The target was a putative acetyltransferase from Halolamina salifodinae.

Target sequence: MVILRAARDDDTPQLTEVRTSTLRERASGSYSESELAAIAPKNPDPDRGSGTIQNESFDVIVAQDDGILGFGVVHPSDCQIHGLYVKPEATGEGVGTALLEELEQRCRETGSESLFALATLNAAPFYLKRGYEKISERTISEEPEIPVIHVEKSFAEE

Starting binder sequence: SSEEMRALRERMRELAIEPGGLEEARRVYEEARKDPALREEARRALQMVKDKVQAKKDFGPPQ

Modelled complex:
Amino acid sequence: MVILRAARDDDTPQLTEVRTSTLRERASGSYSESELAAIAPKNPDPDRGSGTIQNESFDVIVAQDDGILGFGVVHPSDCQIHGLYVKPEATGEGVGTALLEELEQRCRETGSESLFALATLNAAPFYLKRGYEKISERTISEEPEIPVIHVEKSFAEE
Amino acid sequence: SSEEMRALRERMRELAIEPGGLEEARRVYEEARKDPALREEARRALQMVKDKVQAKKDFGPPQ
Repeated sequence: MVILRAARDDDTPQLTEVRTSTLRERASGSYSESELAAIAPKNPDPDRGSGTIQNESFDVIVAQDDGILGFGVVHPSDCQIHGLYVKPEATGEGVGTALLEELEQRCRETGSESLFALATLNAAPFYLKRGYEKISERTISEEPEIPVIHVEKSFAEE
Repeated sequence: SSEEMRALRERMRELAIEPGGLEEARRVYEEARKDPALREEARRALQMVKDKVQAKKDFGPPQ
């Protein structure tokens, strides 16, 4: 029923809506309105992300049922997750885990030894439960500074 | 050398996630490209920094 597929250019408005609504609903308890306005503006450009979707250095993966439930963004050769978003109404159905595992597989296929994300404060527990370690706290923006958690998973044999 | 390529790659990865790191990445690129052995790696690394800076603008931090 739920499938994973590559994003297409015409997905961009839906991806923008999923990202904006998800961040504002889930991150509002962790960030001020000033910080939310910087990472999830209320009136986003519906074409935001089009350049990255078209960039072959990134894999943008959509989870779909009737409509888009969520998506993930990874730079496989440099081993960084740049986005992972799941609609609140799809929470608890394994969509986030399925997306994360697909992004990890894309990195494994490049021979990468690890994968990291600069996760929102509210999302760090999701990664920690799935084998990621907290490496540090840092910021990802210049004005305003946006606090995030650097999390990382090693693919090395046990 | 392969150590110099790894050091260049690591430096550029850090610059890609630092606020304002693109300007420093351009300077690192200009210096590294003077060495023919590093020139292609420097070009790829700068492009990676540009791409990741754009992705940060496009998507912000993951949930």

All structures were modelled, and every effect on binding described here came from a calculation on the interface rather than from an experiment.

The first variant carried E18M, in a binder loop where Glu18 only grazed the target's Arg138. The change was predicted to leave binding about the same. Methionine also just brushed Arg138, suggesting that neither side chain contributed much there. The starting design remained the running best.

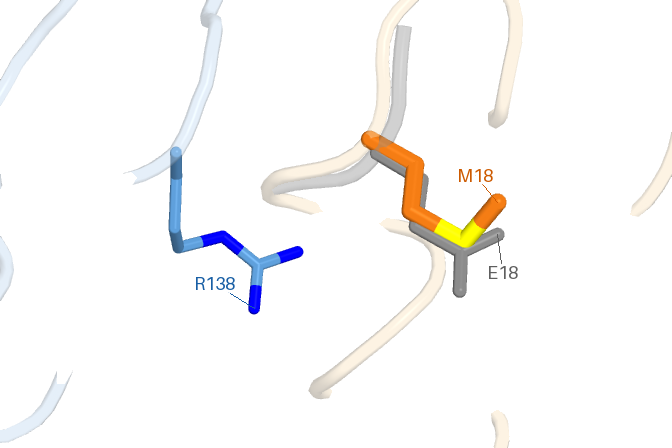
E18M beside target Arg138, with the old side chain in gray, the new one in orange and target residues in blue. In every panel, a dashed line is a polar contact in that particular model; the discussion ignores those that don't recur across predictions.

D51V altered binder helix 3, where Asp51 hydrogen-bonded to the target's Asn55 and rested against its Phe58. This was predicted to impair binding. Valine kept the Phe58 contact, and binder Lys52 gained one with target His75, but the hydrogen bond was gone. A nonpolar side chain cannot pair with the Asn55 amide, which probably explained the loss.

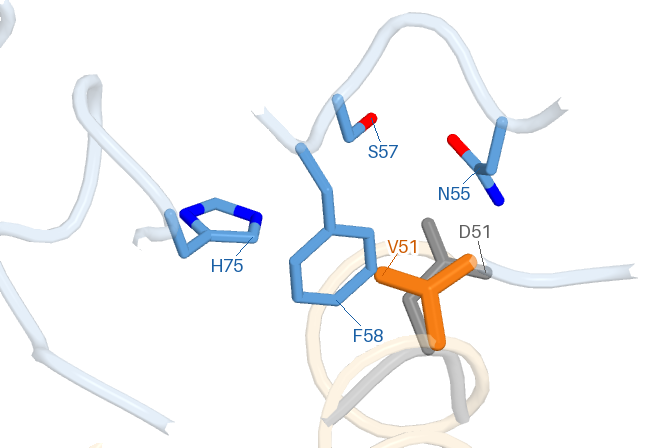
D51V with target Asn55, Ser57, Phe58 and His75.

Farther along helix 3, D58R replaced an aspartate that lay against target Gly49 and hydrogen-bonded to target Thr52. Binding was predicted to be greatly impaired. The arginine could not be placed reliably, so the cause was uncertain, though a long, positive side chain may have been a poor fit where a short, negative one had sat.

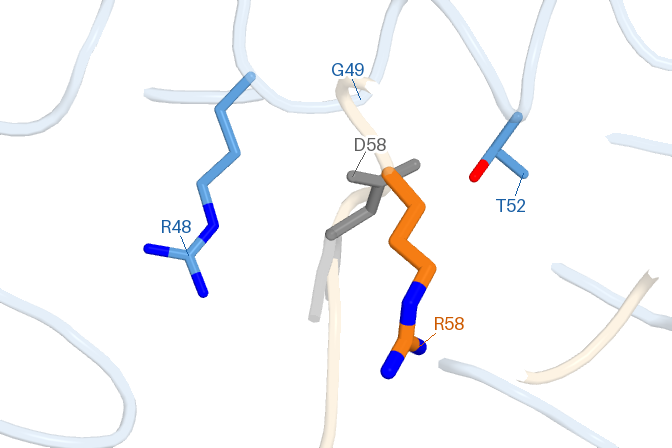
D58R with target Arg48, Gly49 and Thr52.

Binder Phe59, also in helix 3, nestled among the target's Gly49, Thr52, Phe71 and Val73, while its backbone hydrogen-bonded to target Arg19 and Tyr85. The change F59E was predicted to impair binding. The model gave no dependable position for glutamate, but putting a charge against the nonpolar Phe71 and Val73 would plausibly be costly.

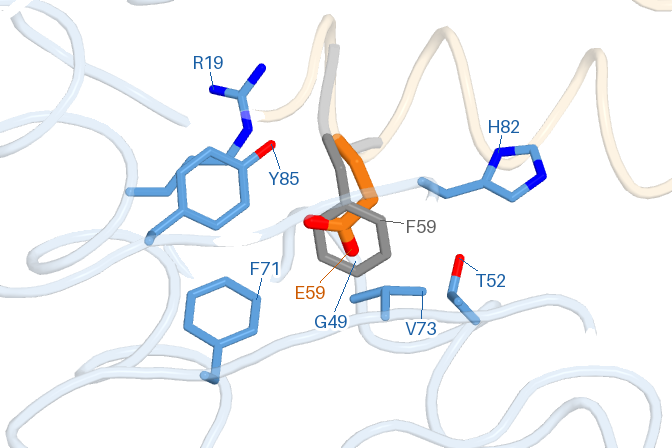
F59E among target residues including Gly49, Thr52, Phe71 and Val73.

In binder helix 1, I17S removed an isoleucine that leaned on the target's Phe116, Leu118 and Arg138. The prediction was impaired binding. Serine made only glancing contact with those residues and with target Gln80 and Thr139, although binder Phe59 gained contact with target Arg19. A small polar group probably left the hydrophobic patch poorly covered.

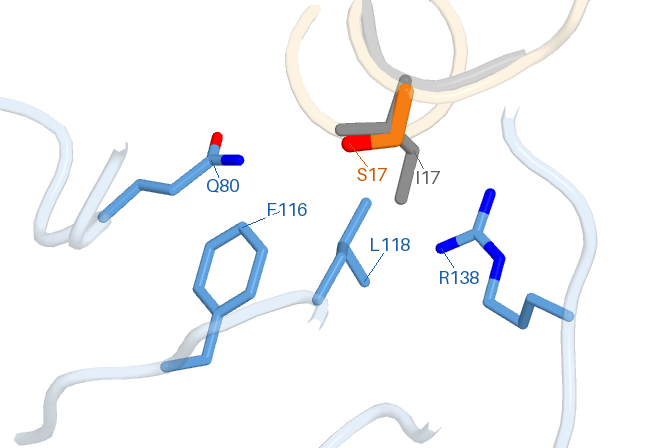
I17S with target Gln80, Phe116, Leu118 and Arg138.

D58T exchanged the binder aspartate next to target Gly49 and Thr52 for threonine. It was predicted to impair binding severely. No trustworthy placement emerged to show why. Threonine can form hydrogen bonds, so polarity alone seemed insufficient, and aspartate's charge or shape may have mattered.

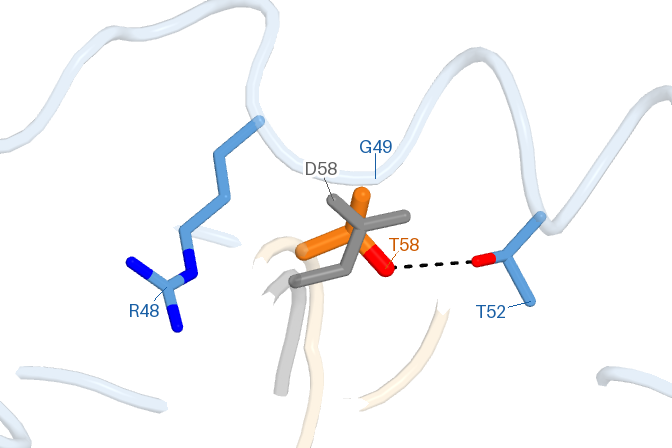
D58T near target Arg48, Gly49 and Thr52.

With D51T, threonine took the place of the binder aspartate that engaged target Asn55 and Phe58. The variant was predicted to impair binding. Like valine, threonine stayed against Phe58 without bonding to Asn55, and a new contact between binder Pro19 and target Thr139 did not compensate. Both substitutions pointed to the value of the Asn55 hydrogen bond.

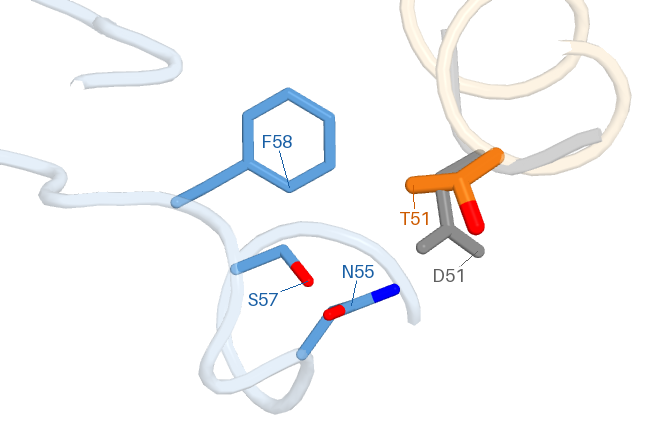
D51T with target Asn55, Ser57 and Phe58.

F59D put aspartate where the binder's aromatic ring met target Gly49, Thr52, Phe71 and Val73. A large impairment of binding was predicted. The new residue's position was unresolved. Aspartate carries glutamate's charge with even less nonpolar surface, which may explain why it fared worse still.

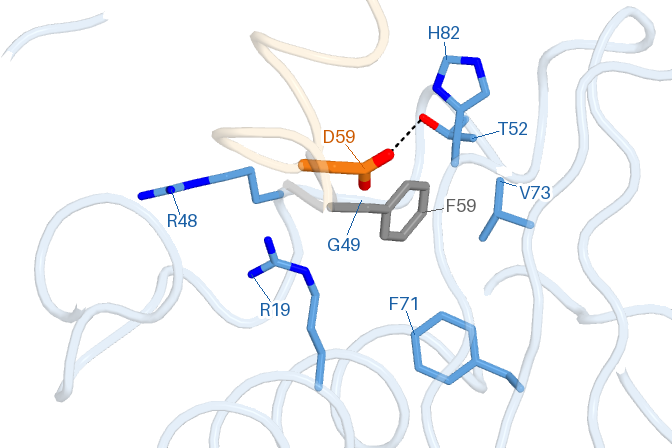
F59D among target residues including Arg19, Thr52, Phe71 and Val73.

The next variant, D58L, set a hydrophobic side chain where binder Asp58 touched target Gly49 and bonded to target Thr52. Leucine was predicted to impair binding, though less than arginine or threonine had. Its placement was also uncertain. Together, these results suggested a preference for a short carboxylate able to accept a hydrogen bond from Thr52. The starting design was still the running best.

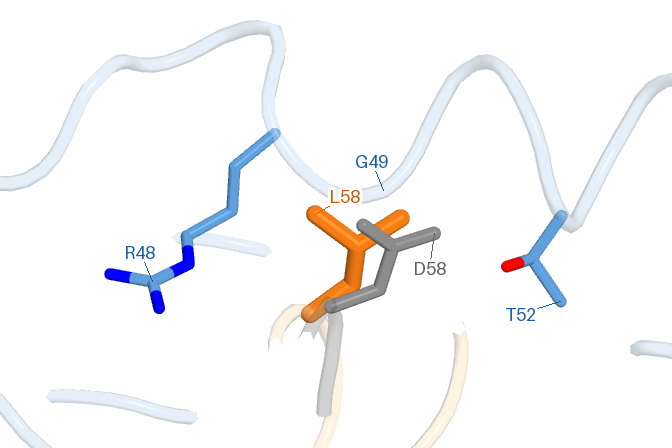
D58L beside target Arg48, Gly49 and Thr52.

M48F changed a methionine in binder helix 3 that rested on target Asp78. This was predicted to improve binding, and the variant became the running best. Phenylalanine kept the Asp78 contact and also reached target His75, as did binder Lys52. Binder Arg13 traded close packing on Asp78 for a hydrogen bond to its backbone. The flat ring probably had a suitable size and shape to cover His75 and Asp78 together.

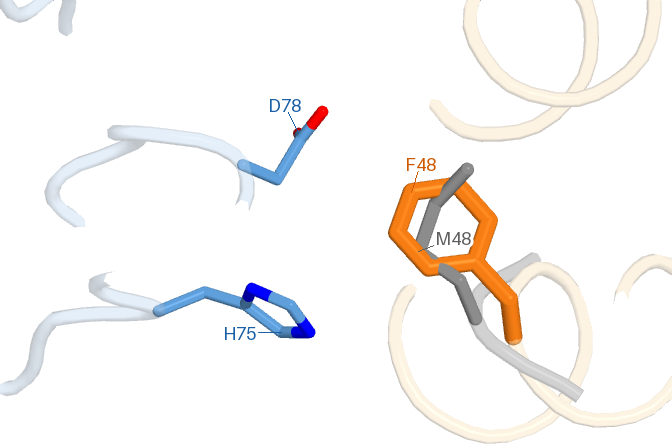
M48F with target His75 and Asp78.

On that background, R13S shortened the arginine in binder helix 1 that formed a salt bridge with target Asp78 and hydrogen-bonded to its backbone. Binding was predicted to be impaired. Serine scarcely reached Asp78. Contacts also shifted elsewhere: binder Gly60 gained backbone bonds to target Arg19 and His82, while binder Pro62 left target Leu84. Losing a long, positive side chain near Asp78 was a likely cause.

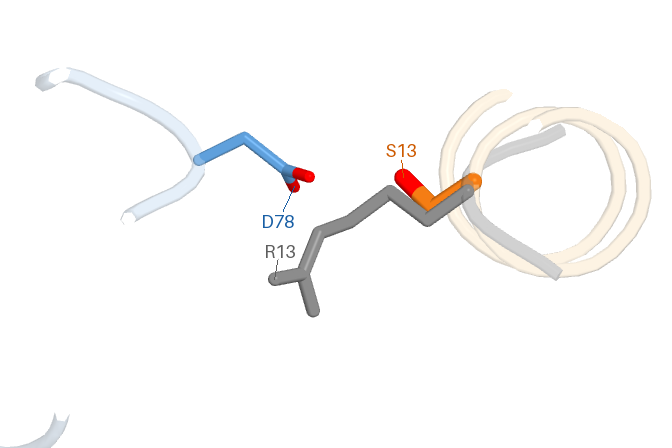
R13S beside target Asp78.

I17A trimmed the binder isoleucine lying across target Phe116, Leu118 and Arg138. The change was predicted to impair binding. Alanine only skimmed target Arg138 and Thr139, and among other shifts, binder Arg13 lost its bond to the backbone of target Asp78. Since both alanine and serine fell short, the position appeared to need hydrophobic bulk.

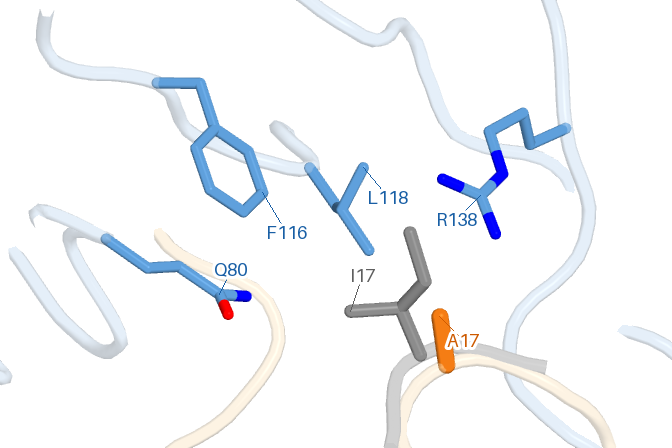
I17A with target Gln80, Phe116, Leu118 and Arg138.

In the binder's C-terminal loop, Pro62 contacted the target's Ile81, His82, Gly83, Leu84, Leu118 and Ala119 and shared a backbone hydrogen bond with its Thr120. P62A was predicted to improve binding, and it joined M48F in the running best. Alanine gave up the ring's packing but paired its backbone with those of both Leu118 and Thr120. Unlike proline, alanine has a backbone NH to donate, which probably allowed the added bond. Nearby, the bond to target Arg19 passed from binder Phe59 to Gly60, and binder Gln63 lost its backbone pairing with target Leu84.

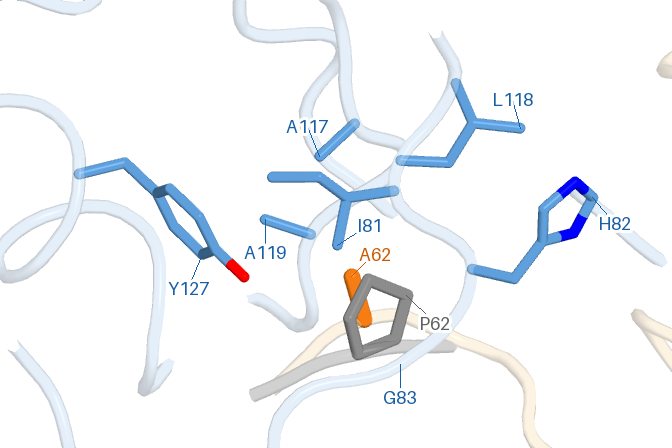
P62A among target residues including Ile81, His82, Gly83, Leu118 and Ala119.

R13K substituted lysine for the binder arginine salt-bridged to target Asp78. Predicted binding was essentially unchanged, so the running best kept arginine. Lysine made only faint contact with Asp78, while binder Gly20 gained a backbone bond to target Glu142 and binder Lys52 settled against target Gln80. Those gains may have offset the lost salt bridge, or a nearby positive charge, which serine lacked, may have been enough.

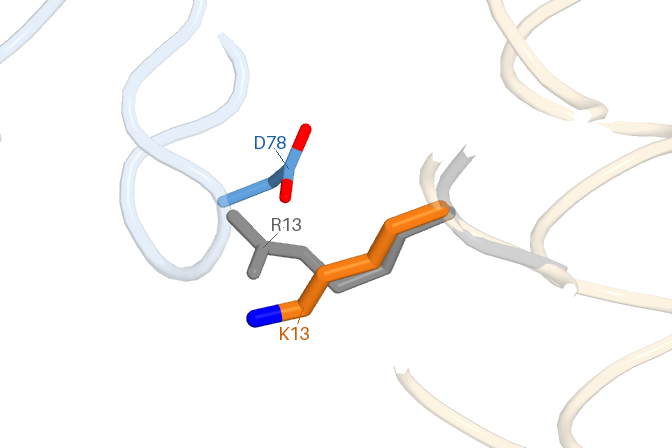
R13K next to target Asp78.

K56A removed a lysine in binder helix 3 that, in the running best, hydrogen-bonded to the backbone of target Ile140. An improvement in binding was predicted, and the change was carried forward. Alanine lightly touched target His82, and the backbone of binder Gly60 gained a bond to target Tyr85. These contacts did not fully explain the gain. Alanine may have steadied the helix or given the adjoining loop room to settle.

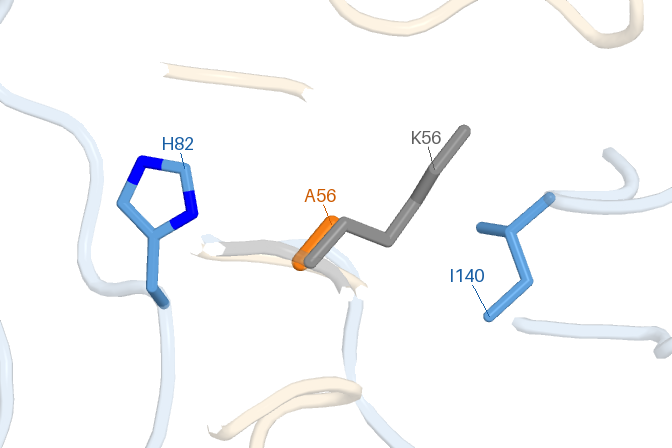
K56A with target His82 and Ile140.

F48W enlarged the binder ring that lay against target His75 and Asp78. It was predicted to impair binding strongly and was not kept. Tryptophan touched the same residues, and binder Arg13 added packing against Asp78, so the contacts offered no clear cause. The larger indole may have fitted the site awkwardly.

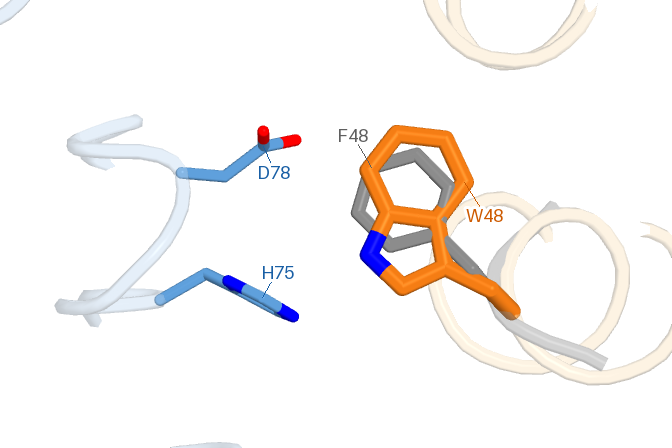
F48W beside target His75 and Asp78.

The best design overall combined M48F, K56A and P62A. It was predicted to bind far better than the starting design, and its interface was modelled with confidence.

Final binder sequence: SSEEMRALRERMRELAIEPGGLEEARRVYEEARKDPALREEARRALQFVKDKVQAAKDFGPAQ

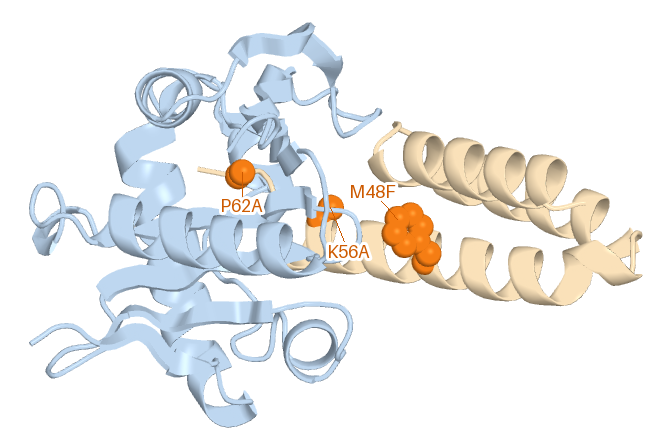
The final complex, with the target in pale blue, the binder in pale orange and the side chains that differ from the start as orange spheres.

For this target, the predictions favored hydrophobic anchors of the right size: binder Ile17 on target Phe116 and Leu118, binder Phe59 against target Phe71 and Val73, and binder Phe48 over target His75 and Asp78. They also favored aspartates at binder positions 51 and 58, hydrogen-bonded to target Asn55 and Thr52 respectively, and arginine or lysine at position 13 near target Asp78. Alanine was preferred to lysine at position 56 and to proline at 62, where the binder's backbone paired with target Leu118 and Thr120. The predictions argued against small residues at binder position 17, acidic ones at 59, serine at 13, tryptophan at 48, valine or threonine at 51, and arginine, threonine or leucine at 58.